# Mutating a minibinder against a Paraburkholderia Imm33 protein

Target sequence: MSRENHPDDAMRTVCARFGATFAGCDMSLKVGISRNVGEGVRPIHGIRLEPEGDTCGWYIWAGEFRDDLDFFVPLHAAHLHQWAPLVVPYLGLARGWRFLITETYEDVWLDPQPPF

Starting minibinder sequence: GRLLIVNFLSSVNPNSFTSPKVIREMAKDPEVRRLLLEALRKAKEAGFPEESSESFSFFDYRRTVDGKTVYVVGFDSIKSLKEFIELFERYRNQ

Predicted structure:
């Protein structure tokens, strides 16, 4: 009765819950992520922008956004399973979608204008 | 777009994080202050716990609903909401 839990299953579930089209995410591509996401800082924000180069378009940060040149660092999306597993189910949302989450709260909405 | 939605939350976070930019925006709007005080009154009437049974938590953020800005404040207890309001008042007085 065992079945592997694939990332696509969780991603489709989140998209369905918010009425969003499932876009998916190539986990071999990169996200931009702030270092404090893995430190337990909450809430965690994400926005999906137009993909560029080797990114899937996701920018993810915790708490207060900072407009520093080194605020976001690149990370292969597949490494999020270890570094910040909480965000993985939201990665299937399409360009222009945002999330804000904690362990017990989620909000997901379409907002094509980035906060930065 | 100055709508406020206040939700009951519970979070495991040793430090609450707020956004000074968002709180400063909220502090410029007298309607947000009125709505926060009303939310506190309604939470007490609804019998929300006075303190969290888990880590205390509050946070704030800005989102869009139908093209309008909405401020959201999350809290998990009467104490947490009071603490957020005290922080908000400090920004109002700057």
């Amino acid at each position: 009765m065992s079945r592997e839990n694939h990332p696509d299953d969780a991603m489709r579930t989140v998209c369905a819950r918010f009425g969003a089209t499932f876009a998916g995410c190539d986990m071999s591509l990169k996200v931009g992520i702030s270092r404090n996401v893995g430190e337990g800082v909450r809430p965690i924000h994400g926005i999906r922008l137009e993909p560029e180069g080797d990114t899937c378009g996701w920018y993810i940060w915790a708490g207060e956004f900072r407009d520093d040149l080194d605020f976001f660092v690149p990370l292969h999306a597949a490494h999020l399973h270890q570094w910040a597993p909480l965000v993985v189910p939201y990665l299937g949302l399409a360009r222009g979608w945002r999330f804000l989450i904690t362990e017990t709260y989620e909000d997901v909405w379409l907002d094509p204008q980035p906060p930065f | 777009g100055r709508l406020l939605i206040v939700n009951f939350l519970s979070s495991v976070n040793p430090n609450s994080f707020t956004s000074p930019k968002v709180i400063r925006e909220m502090a410029k709007d007298p309607e947000v202050r009125r709505l926060l005080l009303e939310a506190l009154r309604k939470a007490k009437e609804a019998g929300f716990p006075e303190e969290s049974s888990e880590s205390f938590s509050f946070f704030d953020y800005r989102r869009t609903v139908d093209g309008k800005t909405v401020y959201v404040v999350g809290f998990d207890s009467i104490k947490s909401l009071k603490e957020f309001i005290e922080l908000f008042e400090r920004y109002r007085n700057q």

The target was an Imm33 domain-containing immunity protein from Paraburkholderia, possibly a single domain of it. All structures and outcomes here were predicted by a model, and none was measured.

The site combined hydrophobic and charged residues on the target's strands with neighbouring loops. The second strand of the 94-residue binder set F59 against target P43, L100 and Y105. Beside it, Y61 lay against target L100, Y105, D107 and W109, hydrogen bonding to Y105 and D107, while R63 met W109 and formed a salt bridge with D107. The binder's first-strand N7 and L9 also touched target Y105, and its loop residues N13 and F17 reached target R42 and G63, respectively. Each round mutated the parent, the leading design at that point, and was compared with it.

## Round 1: F17Y and F59Y

With F17Y and F59Y, the design was far less likely to bind, by the model. It could not be placed reliably on the target. Each mutation added a hydroxyl to a contacting ring. At binder position 59, beside target P43 and L100, that polar group may have been buried without a partner, although F17Y could also have been responsible.

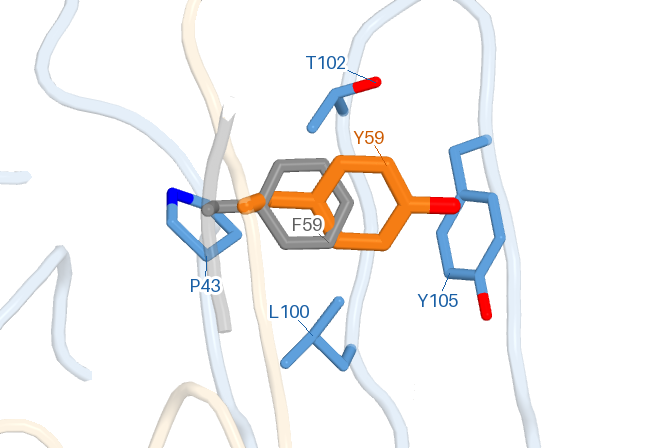
F59Y overlaid on the parent's pose near target P43, L100, T102 and Y105, with the old side chain gray, the new one orange and target residues blue. Here and below, any dashes link polar atoms that lie close in one sampled model; only those that persist from model to model count as bonds in the text.

## Round 2: S10T, F17L, F59W and V72A

The predicted effect of S10T, F17L, F59W and V72A was strongly negative, and no dependable complex emerged. Binder S10 and V72 had only grazed target T104 and Y105, making the phenylalanines likelier causes. Tryptophan may have crowded the space around target L100, while leucine removed the loop's aromatic ring.

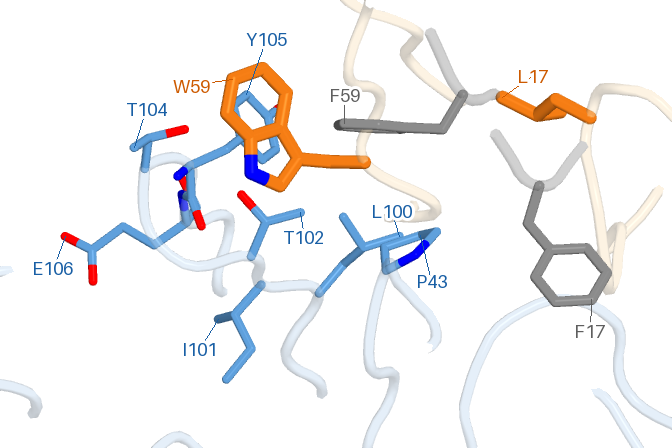
F59W and F17L overlaid on the parent's pose, with target P43, L100, T102 and Y105 among the residues drawn.

## Round 3: Y61Q and R62Y

Y61Q and R62Y made binding much less likely, by the model. The binder's position became uncertain. Its R62 had merely brushed target W109, whereas Y61 had supplied both packing and hydrogen bonds. Glutamine can hydrogen bond, but probably could not replace a broad ring against target L100 and W109.

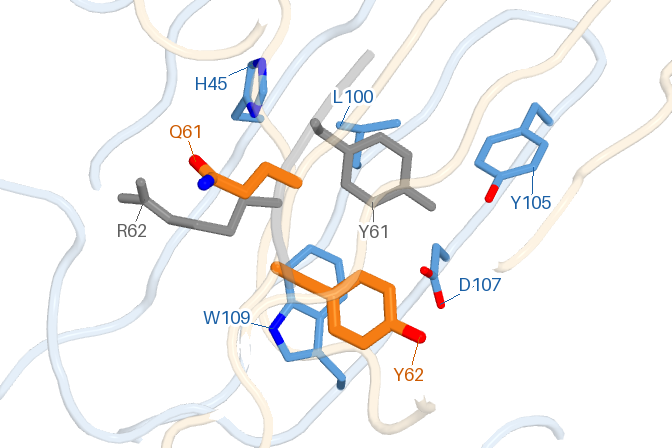
Y61Q and R62Y overlaid on the parent's pose near target L100, Y105, D107 and W109.

## Round 4: L9Q, F59L and V72E

For L9Q, F59L and V72E, the predicted effect was sharply negative. All three binder strand positions had bordered target Y105. Two became polar or charged and the third lost its ring, so a poorer hydrophobic surface for that tyrosine may explain why the model found no convincing arrangement.

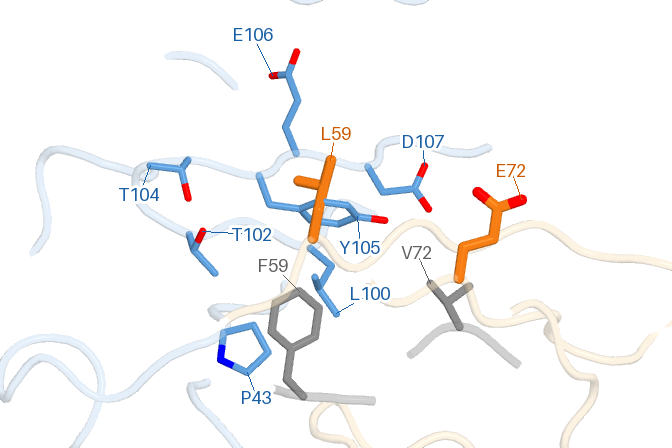
F59L and V72E overlaid on the parent's pose near target P43, L100, Y105 and D107.

## Round 5: S53D and G74V

S53D and G74V produced a design more likely to bind, by the model, and it became the parent. On the binder's third strand, G74 had made no lasting contact, but valine reached target Y105. Valine suits strands and plausibly filled a gap beside that ring. Binder loop position 53 stayed off the target.

The binder also shifted, so that its E54 lay against target T104 and hydrogen bonded to it, and its F56 met target T102. Neither mutation was tested alone.

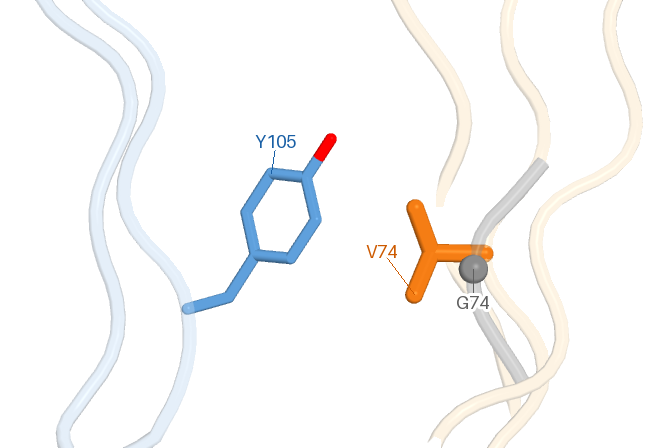
G74V beside target Y105.

## Round 6: Y61W and V74Y

Y61W with V74Y had a large negative predicted effect, leaving no trustworthy placement. Both enlarged binder side chains that already touched target Y105, so crowding was plausible. Tryptophan also lacked the hydroxyl with which Y61 could hydrogen bond to the target.

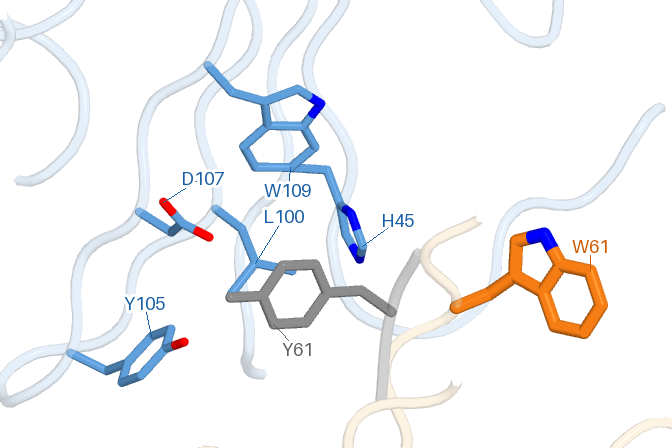
Y61W overlaid on the parent's pose near target L100, Y105, D107 and W109.

## Round 7: L3K, I5W, Y61L and R63M

The variant carrying L3K, I5W, Y61L and R63M was much less likely to bind, by the model. Its orientation was unresolved. In the parent, binder loop residue L3 and first-strand I5 rested on target Y105, where charge or bulk may have fitted poorly. Leucine and methionine, meanwhile, could not reproduce the side-chain hydrogen bonding and salt bridge to target D107.

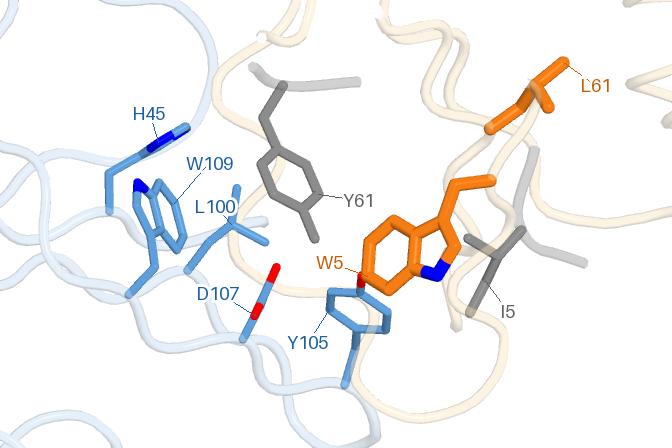
Y61L and I5W overlaid on the parent's pose near target L100, Y105, D107 and W109.

## Round 8: L3E, S55A, Y61R and R62Q

Together, L3E, S55A, Y61R and R62Q had a strongly negative predicted effect. No credible complex formed. Binder S55 and R62 had been marginal contacts, but L3 and Y61 had both lain against target Y105. Arginine at 61 might have paired with target D107, yet charges probably suited the surrounding hydrophobic surface poorly.

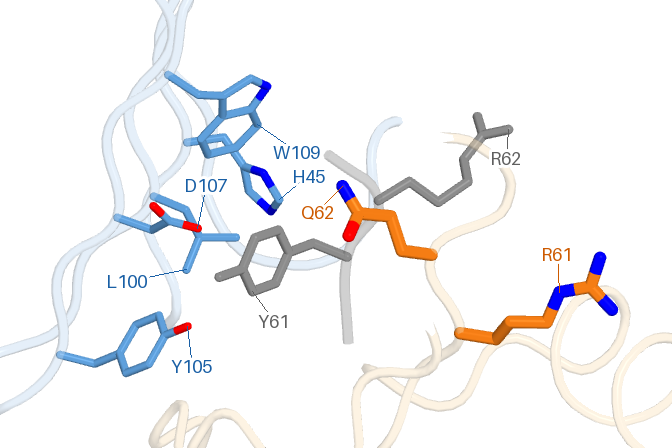
Y61R and R62Q overlaid on the parent's pose near target L100, Y105, D107 and W109.

## Round 9: N7E, Y61H and V74G

By the model, N7E, Y61H and V74G left the design far less likely to bind. The interface could not be defined. Binder N7 no longer held a steady contact in this parent, but reverting to G74 removed a side chain from target Y105. Histidine's smaller ring may also have failed to span target L100, D107 and W109.

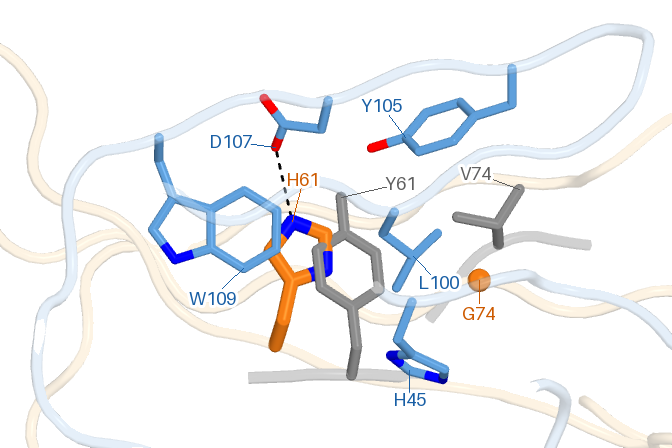
Y61H and V74G with target H45, L100, Y105, D107 and W109.

## Round 10: L3V, E54D, Y61I and R63P

The predicted effect was heavily negative for L3V, E54D, Y61I and R63P, with no reliable docking. The first two shortened binder side chains that had reached target Y105 and T104, respectively. The others removed the polar groups facing target D107, and proline, lacking a backbone amide hydrogen, may have disrupted the binder's strand.

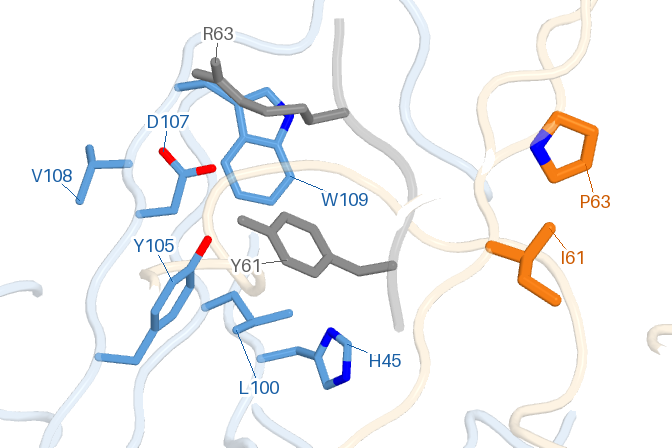
Y61I and R63P overlaid on the parent's pose near target L100, Y105, D107 and W109.

## Round 11: V12E, M26L and D60M

V12E, M26L and D60M had a positive predicted effect and were carried forward. These binder positions, in a loop, the first helix and the second strand, had no persistent target contact before or after. Elsewhere, binder T64 came to rest on target P112. Methionine suits a strand better than aspartate and may have steadied this one, but the contacts did not identify a cause.

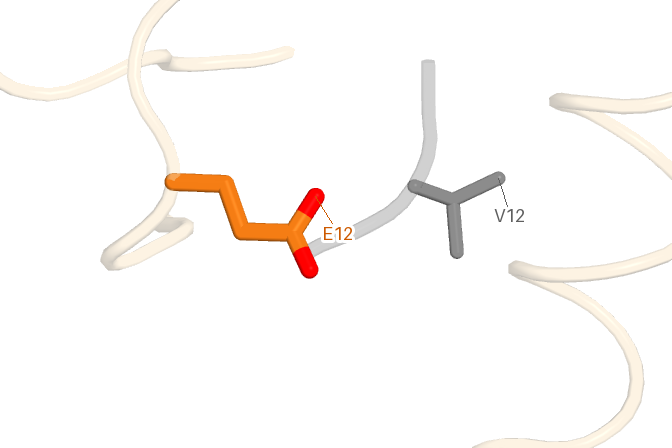
V12E, with the old binder overlaid on the new pose and no target residue near enough to draw.

## Round 12: S55P, F58W and S80G

S55P, F58W and S80G left the design about as likely to bind, by the model, so the parent was retained. Binder S55 had skimmed target R42 and E103, and proline settled against R42 without a net benefit for the set. Binder positions 58, in the second strand, and 80, in the third helix, remained clear of the target.

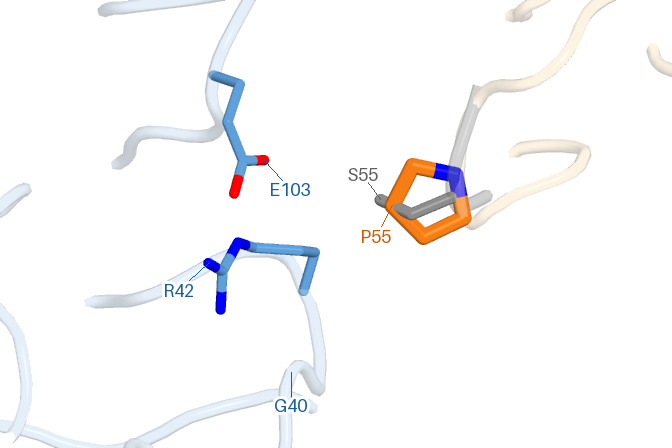
S55P with target G40, R42 and E103.

## Round 13: K21E, V22L, S55P and F58W

With K21E, V22L, S55P and F58W, the design was more likely to bind, by the model, and replaced the parent. Binder P55 again met target R42, while positions 21, 22 and 58 made no sustained contact. Binder S19, in the first helix, gained hydrogen bonds to target E64, including through backbone.

Comparison with round 12 suggested that the first-helix mutations helped, perhaps by positioning S19, since leucine favors helices more than valine does. Alternatively, S80G may have masked a benefit of the shared mutations.

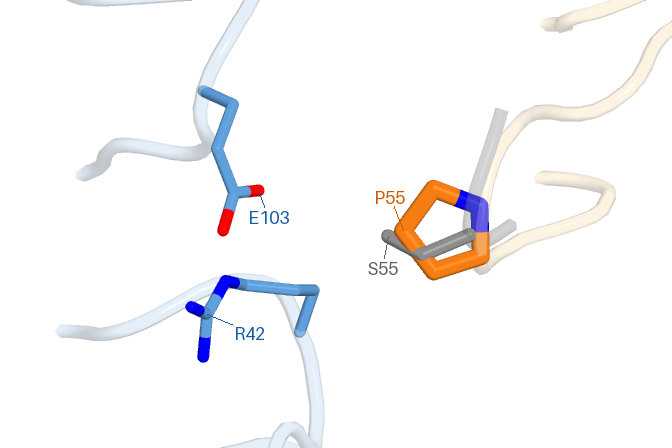
S55P with target R42 and E103.

## Round 14: P20E, E54Y, R63W and V74F

P20E, E54Y, R63W and V74F were strongly negative in predicted effect. The model settled on no clear arrangement. Binder P20 had been away from the interface, but large aromatics replaced the partners of target T104, D107 and Y105. Tryptophan could not maintain R63's salt bridge, and phenylalanine may have overfilled the space at position 74.

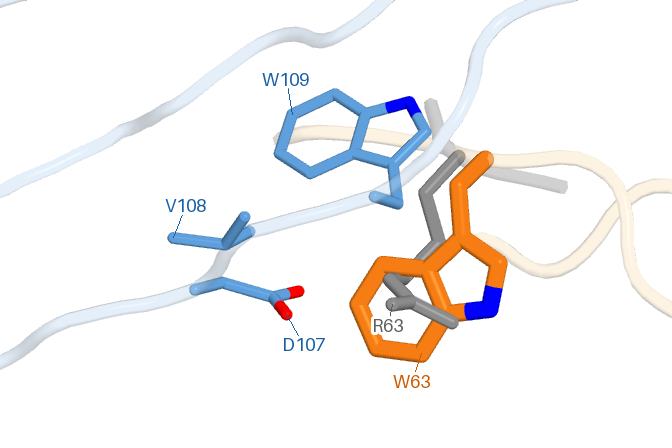
R63W overlaid on the parent's pose near target D107, V108 and W109.

## Round 15: L3I, E54S, F56L and F59L

After L3I, E54S, F56L and F59L, binding was far less likely, by the model. The binder shifted, and positions 3, 54 and 56 lost their hold on the target surface formed by T102, T104 and Y105. Binder L59 kept target P43, L100 and Y105 but lost T102, which F59 had by then reached.

Farther away, binder F17 parted from target F65 and P115, and S19 lost hydrogen bonding to target E64. Smaller or reshaped side chains thus appeared to loosen the interface well beyond their own positions.

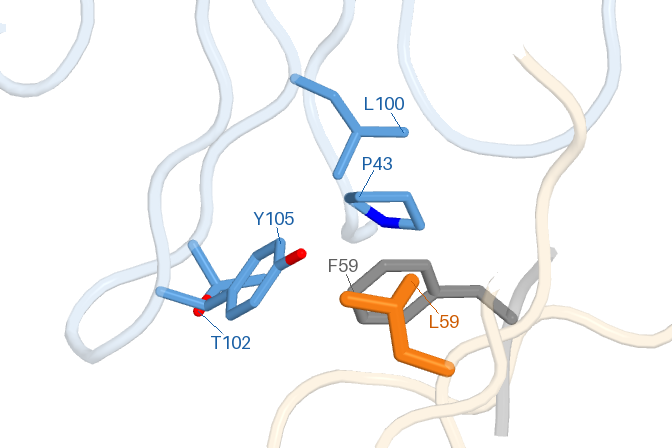
F59L with target P43, L100, T102 and Y105.

## Round 16: Y61F and V74T

Y61F and V74T had a large negative predicted effect, and the complex could not be modelled with confidence. Both nearly preserved shape while changing polarity. Binder position 61 lost the hydroxyl available to target D107, while position 74 gained one against the ring of target Y105. The placement of polar groups therefore seemed important, although either mutation could have dominated.

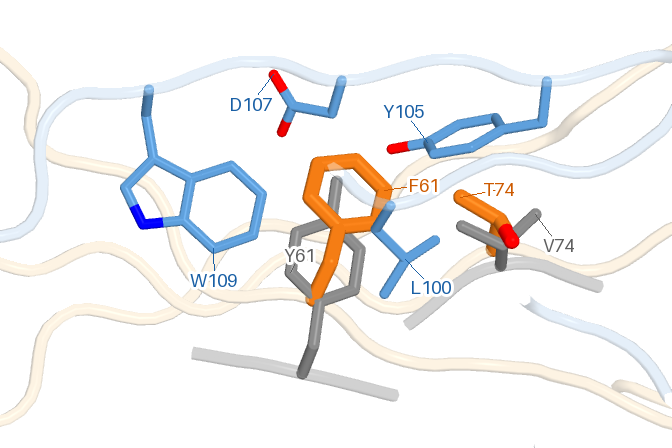
Y61F and V74T overlaid on the parent's pose near target L100, Y105, D107 and W109.

## The resulting design

The best design came from round 13 and combined V12E, K21E, V22L, M26L, S53D, S55P, F58W, D60M and G74V. By the model, it was far more likely to bind than the starting design, and its interface was confidently predicted. Among the mutated residues, only P55 and V74 touched the target steadily.

Final minibinder sequence: GRLLIVNFLSSENPNSFTSPELIRELAKDPEVRRLLLEALRKAKEAGFPEESDEPFSWFMYRRTVDGKTVYVVVFDSIKSLKEFIELFERYRNQ

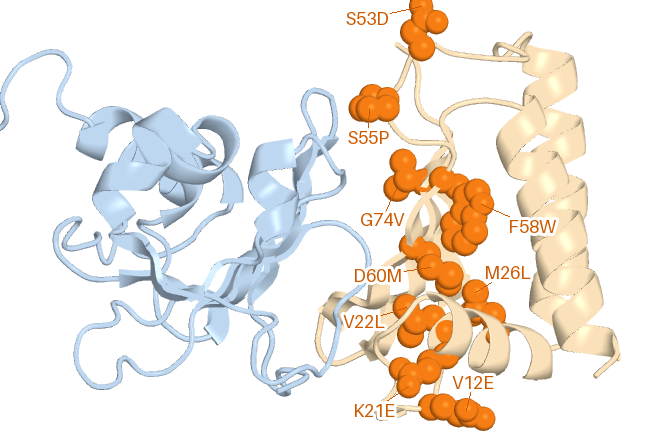
The whole final complex, with the target pale blue, the binder pale orange and side chains differing from the start as orange spheres.

## What the predictions favored

The predictions favored a hydrophobic surround for target Y105, supplied by binder L3, I5, F59, Y61 and V74. The preferred core had phenylalanine at 59 against target P43 and L100, tyrosine at 61 for both packing and hydrogen bonding, arginine at 63 to pair with target D107, and a compact nonpolar valine at 74.

At the edges, the favored design placed binder E54 against target T104, F56 against T102, P55 against R42 and T64 against P112. Binder F17 lay against target W61, F65 and P115, while binder S19 and N13 hydrogen bonded to target E64 and Q113, respectively.

Mutations always came in groups, so these preferences remained inferences. The predictions argued against replacing binder F59, Y61 or R63, even conservatively, against adding bulk or polarity beside target Y105, and against trimming the loop side chains facing target T102 and T104. They favored preserving that core while varying positions with little or no existing contact.